Changing a minibinder for a RelE/ParE family toxin

The target is a bacterial type II toxin-antitoxin system RelE/ParE family toxin.

Target sequence: MNRRRVVFSPEAQADLLDLYEWIADAASPETAMAYIARVEQFISGFEIGAERGGRRDDVRPGLRTIGFERRLTIAFVVGEDVTILRVFYGGRNWEGALGSH

Starting minibinder: MKKLLKKAKKAFKKVMKKMQKHPVSHQDFMRVLLGLAKLVAAAYAYEKKKKKKKKKKKKKKKQ

Backbone model:
């Protein structure tokens, strides 16, 4: 069974920090921690099964996206490592953010 | 606004900004994020408890 490292790009790190802060302000720090922990558990599974989600080479070469709990779109690429490029919350225009050539 | 909580949130953001200079493993990022978030939550809970105890003391004195 192939295992890959899963890494967050600097941009994905910023996205996750913004998500944490938004939930913590809207609900509570405890609620935000619980949600981010569920996201981490989901992302940890990419170590053994990263070739998933929808391919969107039309947006960016190598791009894959997958939804989490119908609230997040996780944009990533699969190579030697799995690189999480961005984590978009709800109605954000992720195609525009990733598709600029 | 509670001073301890504000300081904890500011320190949390400062540490996270320093980390964002490089790609990091998901485990390392989440360990730091969740660890710092726990400290912020503990500061919030501590200040809330302290405020509740002060109110109870004041009510007891006024009786």

All structures and binding effects here are predictions from computer models, not measurements.

Would F12Y be a step backward from the starting design, our first reference? Prediction: no, more like standing still. In the binder's first helix, F12 rests against the target's L17 and Y20. Tyrosine adds a hydroxyl and keeps only the L17 contact. Elsewhere, binder Y44 meets target P29, while binder Q20 loses its hold on target Q13. The reference stays.

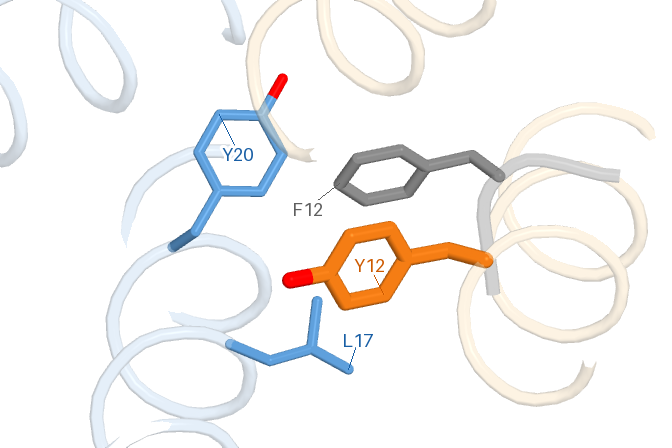
F12Y beside target L17 and Y20, with the old side chain gray, the new one orange and target residues blue. Throughout, dashed lines are the polar contacts of just the one model drawn; the text goes by what most predictions agree on, which may be fewer bonds.

Would F29N strengthen how the binder grips the target? Prediction: no, it weakens the grip. F29, in the binder's second helix, nestles against target F8, Q13 and L16. With a small, polar asparagine there, the mutant cannot be placed reliably, suggesting that this largely greasy patch needs the ring.

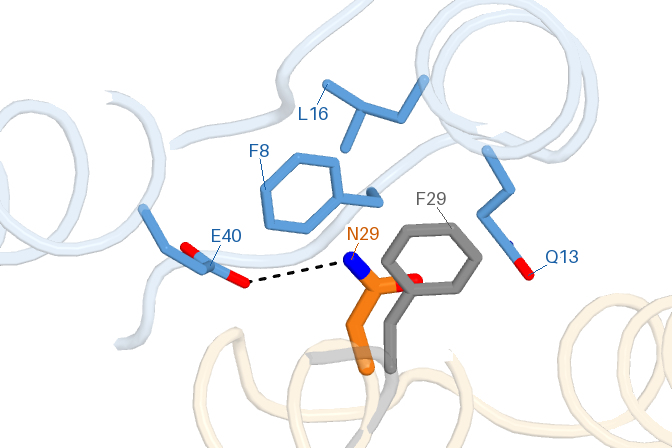
F29N with target F8, Q13, L16 and E40.

What happens to affinity when A45R is introduced into the binder? Prediction: affinity rises. Alanine, farther along the second helix, makes no lasting contact with the target. The long, positive arginine reaches target E30 and forms a salt bridge, the likely source of the gain. This mutant becomes the reference.

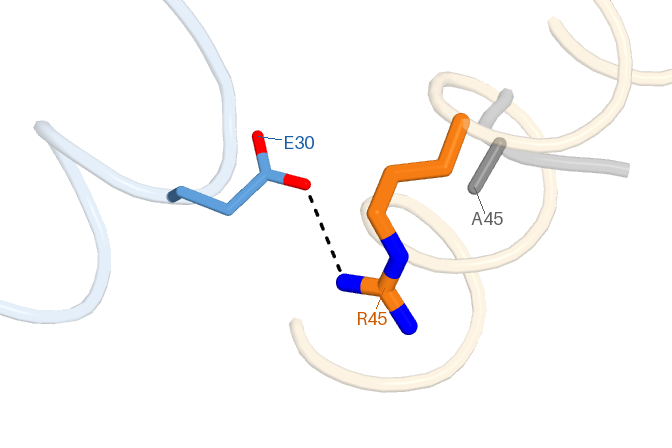
A45R with target E30.

P23T: keep or toss, binding-wise? Prediction: either, as binding is about the same. In the loop between the binder's helices, proline leans on target P10, whereas threonine leans on target V7. It looks like an even trade, and the reference keeps proline.

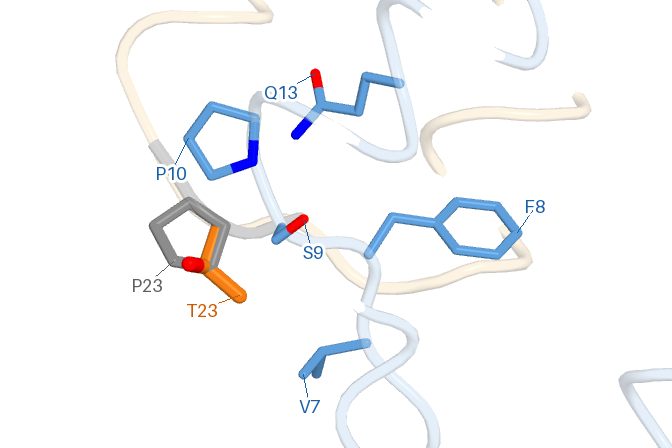
P23T with target V7, F8, S9, P10 and Q13.

Would Q27K set this binder back? Prediction: no, it makes little difference. Near the start of the binder's second helix, Q27 only grazes target E40 and E47 in this reference. Lysine has the charge to suit those acids but engages them no more closely, and is not adopted.

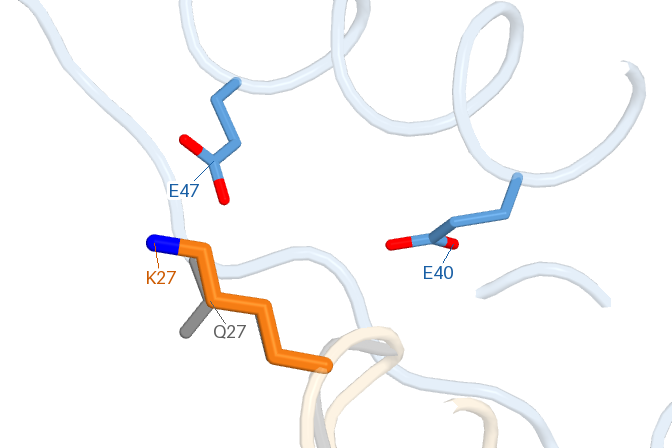
Q27K with target E40 and E47.

Would Y44W tighten the binder's grip? Prediction: no, binding stays roughly where it was. Y44, on the binder's second helix, touches target P29, while the bulkier tryptophan finds no stable partner. A salt bridge from binder K13 to target E21 also disappears. These losses leave the unchanged outcome unexplained, and tyrosine stays.

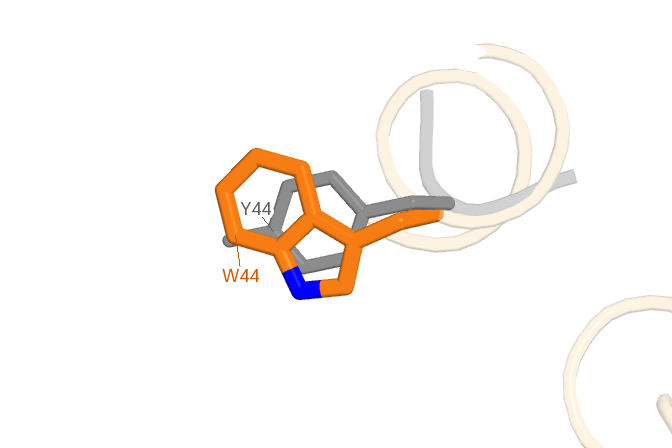
Y44W, with the old binder overlaid on the new pose and no target residue near enough to draw.

How does affinity respond to L33K? Prediction: it falls. L33, in the binder's second helix, just brushes target I36, and with lysine the model finds no convincing arrangement for the complex. Putting a charge beside a hydrophobic surface is probably costly, even where the original contact is light.

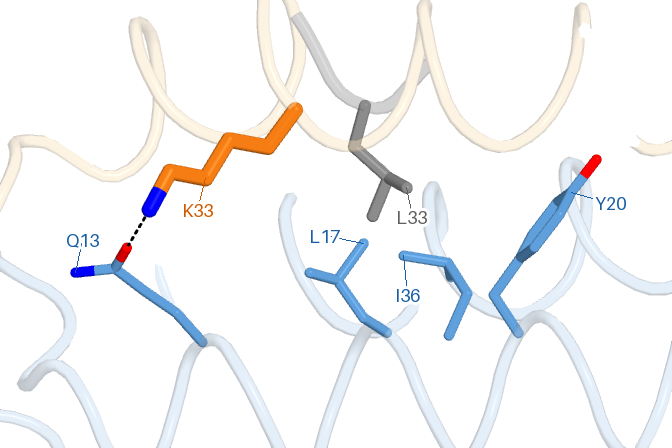
L33K with target Q13, L17, Y20 and I36.

F29T: keep or toss? Prediction: toss, because binding worsens. Threonine is small and partly polar, a poor stand-in for the ring that meets target F8, Q13 and L16. As with asparagine, the binder's placement becomes uncertain, which again points to a need for hydrophobic bulk.

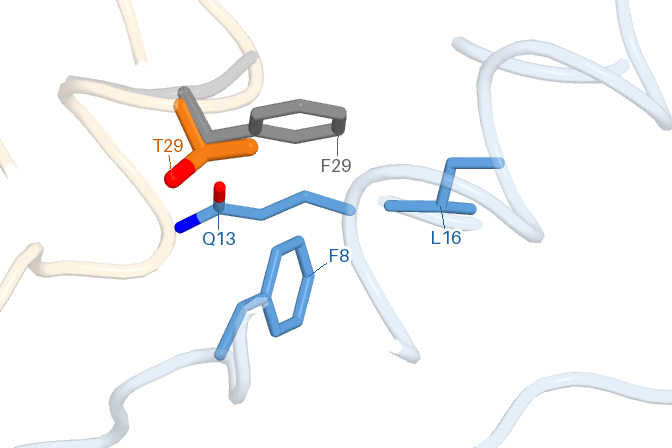
F29T with target F8, Q13 and L16.

Would K9R be a step backward? Prediction: no, a step forward. From the binder's first helix, K9 makes a salt bridge with target D25. Arginine's broader charged group pairs with both D25 and E21. That seems to outweigh the loss of binder K13's bridge to E21 and binder L34's contact with target M33. The new reference carries K9R and A45R.

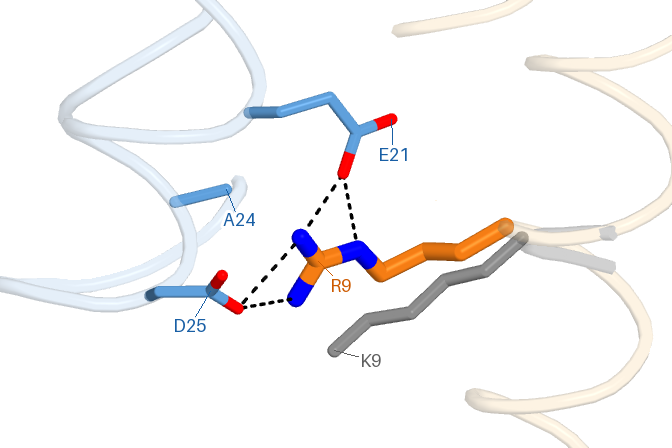
K9R with target E21, A24 and D25.

Would L34Y strengthen the hold on the target? Prediction: no, it weakens it. L34, in the binder's second helix, lies against target I36 and A37, but the larger tyrosine meets target M33 instead. Binder M30 and L33 pick up contacts, while binder R9, H26 and M30 lose target E21, I43 and F8, respectively. The ring may unsettle the fit well beyond its own site.

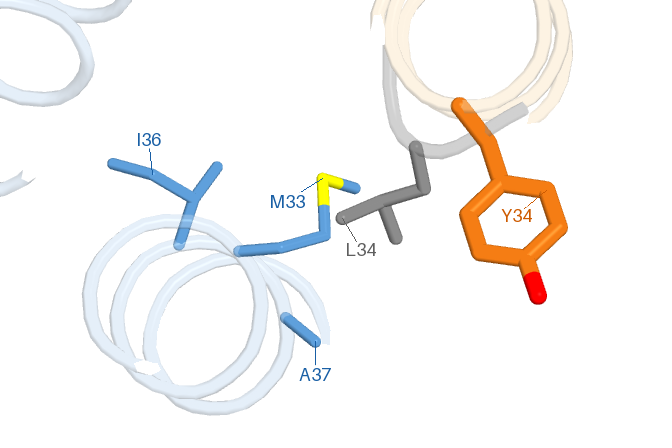
L34Y with target M33, I36 and A37.

What happens to affinity when Q27K is introduced into this newer reference? Prediction: it holds steady. Here binder Q27 hydrogen-bonds to target E47. Lysine replaces that bond with a salt bridge, and binder K13 settles against target E21. One polar link may be about as good as the other, so glutamine remains.

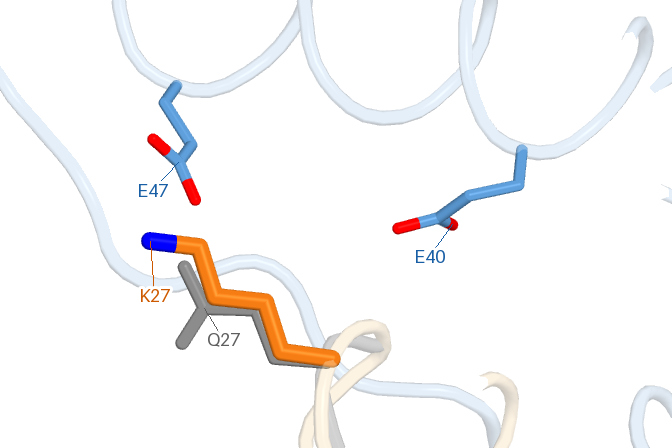
Q27K with target E40 and E47.

F12Y, now alongside R9 and R45: keep or toss? Prediction: toss, as binding worsens. Tyrosine again keeps target L17 and loses Y20. Binder Q20 moves from target A14 to P10, hydrogen-bonding to its backbone, while binder P23 loses P10 and binder H26 loses target I43. Since the same change was neutral earlier, its cost may depend on how the rest of the interface adjusts.

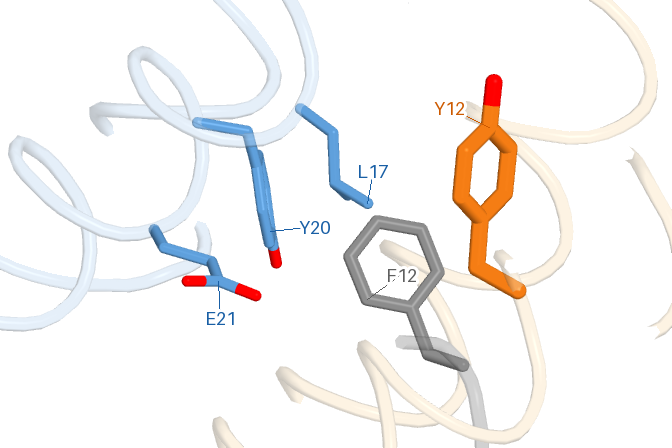
F12Y with target L17, Y20 and E21.

Would A41V be a step backward? Prediction: no, it leaves the binder about level. A41, in the binder's second helix, touches target M33. The larger valine also reaches target P29 and E30, and binder K13 meets target E21. There is apparently room here, but the added contacts bring no clear benefit, and alanine stays.

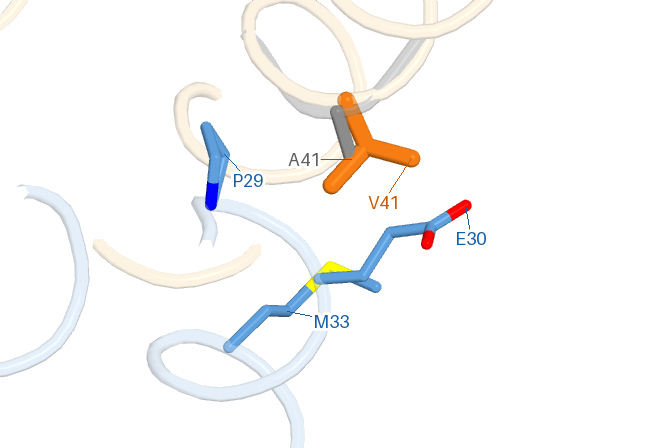
A41V with target P29, E30 and M33.

Would K38E strengthen the grip? Prediction: no, binding hardly moves. Both side chains lie against target M33 from the binder's second helix, and binder K13 again gains contact with target E21. The contact at 38 probably uses the side chain's carbon stem, making the charge unimportant. The reference keeps lysine.

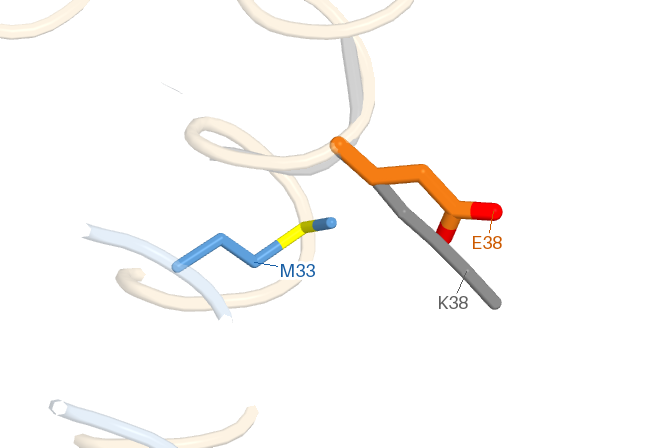
K38E with target M33.

What does A41P do to affinity? Prediction: it falls sharply. Proline loses alanine's contact with target M33. Binder M30, L33 and L34 find new contacts, but binder Q27 loses its hydrogen bond to target E47, and binder H26 and M30 lose target I43 and F8. Since valine is tolerated, the likely problem is the backbone: proline cannot donate a helical hydrogen bond and tends to kink a helix.

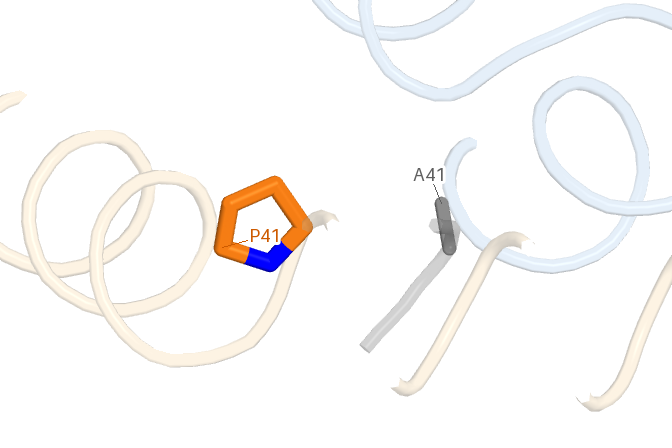
A41P, with the old binder overlaid on the new pose and no target residue near enough to draw.

L33F: keep or toss? Prediction: keep, because binding improves greatly. Where leucine reaches only target I36, phenylalanine spans L16, L17, Y20 and I36. Binder K13 and K17 also gain contacts with target E21 and L17, while binder H26, M30 and A37 lose target I43, L16 and Y20, respectively. The ring appears to fill a hydrophobic hollow, which would also explain lysine's poor showing. L33F joins the reference.

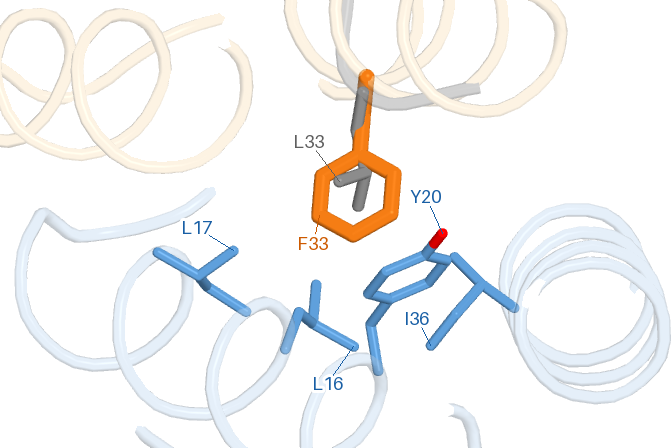
L33F with target L16, L17, Y20 and I36.

Would Q20L be a step backward? Prediction: yes, binding worsens. In the binder's loop, glutamine and leucine both sit against target Q13 and A14, and binder H26 even regains target I43. The contacts don't account for the drop, and glutamine is retained.

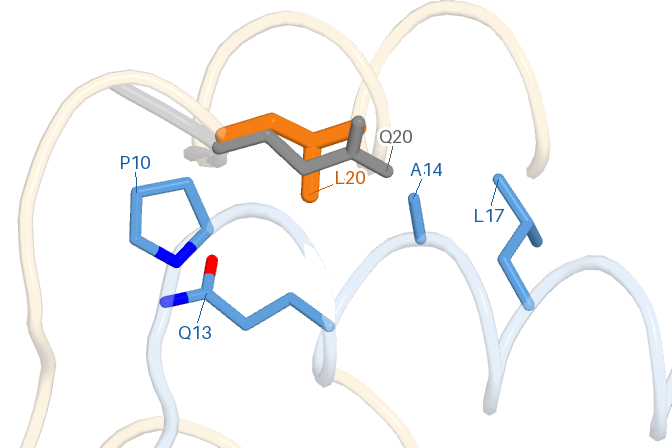
Q20L with target P10, Q13, A14 and L17.

Would K13R strengthen how the binder grips the target? Prediction: no, binding stays about the same. K13, on the binder's first helix, rests against target E21, and arginine adds a salt bridge to it. Binder R9 already pairs with that glutamate in the reference, which may limit the value of another positive partner. Lysine stays.

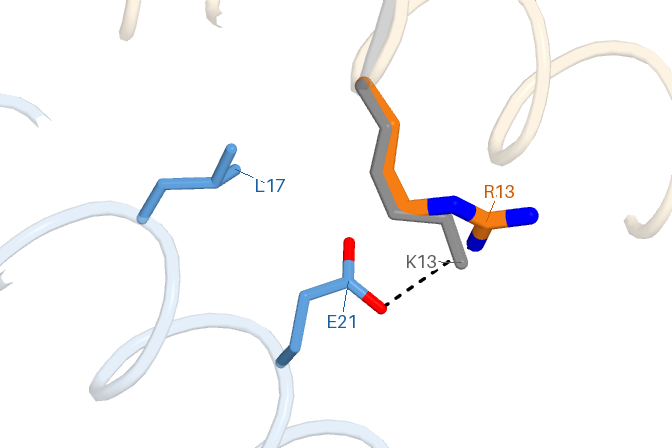
K13R with target L17 and E21.

The best design carries K9R, L33F and A45R, and is predicted to bind far better than the starting one.

Final sequence: MKKLLKKARKAFKKVMKKMQKHPVSHQDFMRVFLGLAKLVAAAYRYEKKKKKKKKKKKKKKKQ

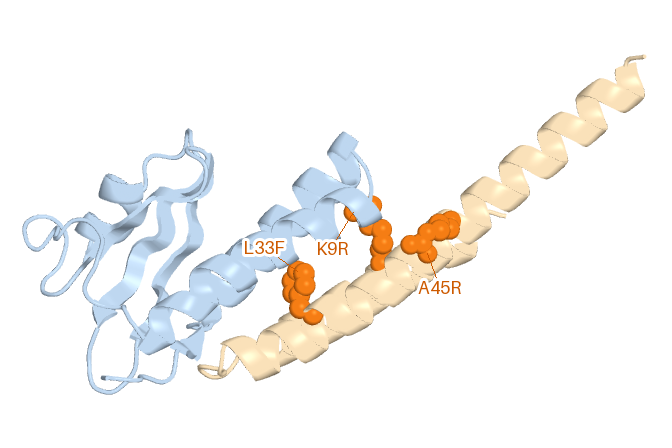
The final complex, with the target pale blue, the binder pale orange and the side chains that differ from the start as orange spheres.

So what does this target want? The predictions favor an aromatic, hydrophobic core: binder F29 against target F8, Q13 and L16, and binder F33 against target L16, L17, Y20 and I36. Binder F12, M16, M30 and L34 extend this surface. Toward the edges, they favor arginines that reach the target's acids, with binder R9 meeting E21 and D25, and binder R45 meeting E30.

Binder V24 and H26 form backbone hydrogen bonds with target F8 and V6 in the strand, and H26 also bonds to target E40 and E47, though neither binder position was varied. Binder positions 13, 23, 27, 38 and 44 tolerate the alternatives tried, as does 41 with valine, without a clear predicted gain.

The predictions argue against small polar residues at binder position 29, lysine at 33, tyrosine at 34, leucine at 20 and especially proline at 41. Tyrosine at 12 is at best neutral.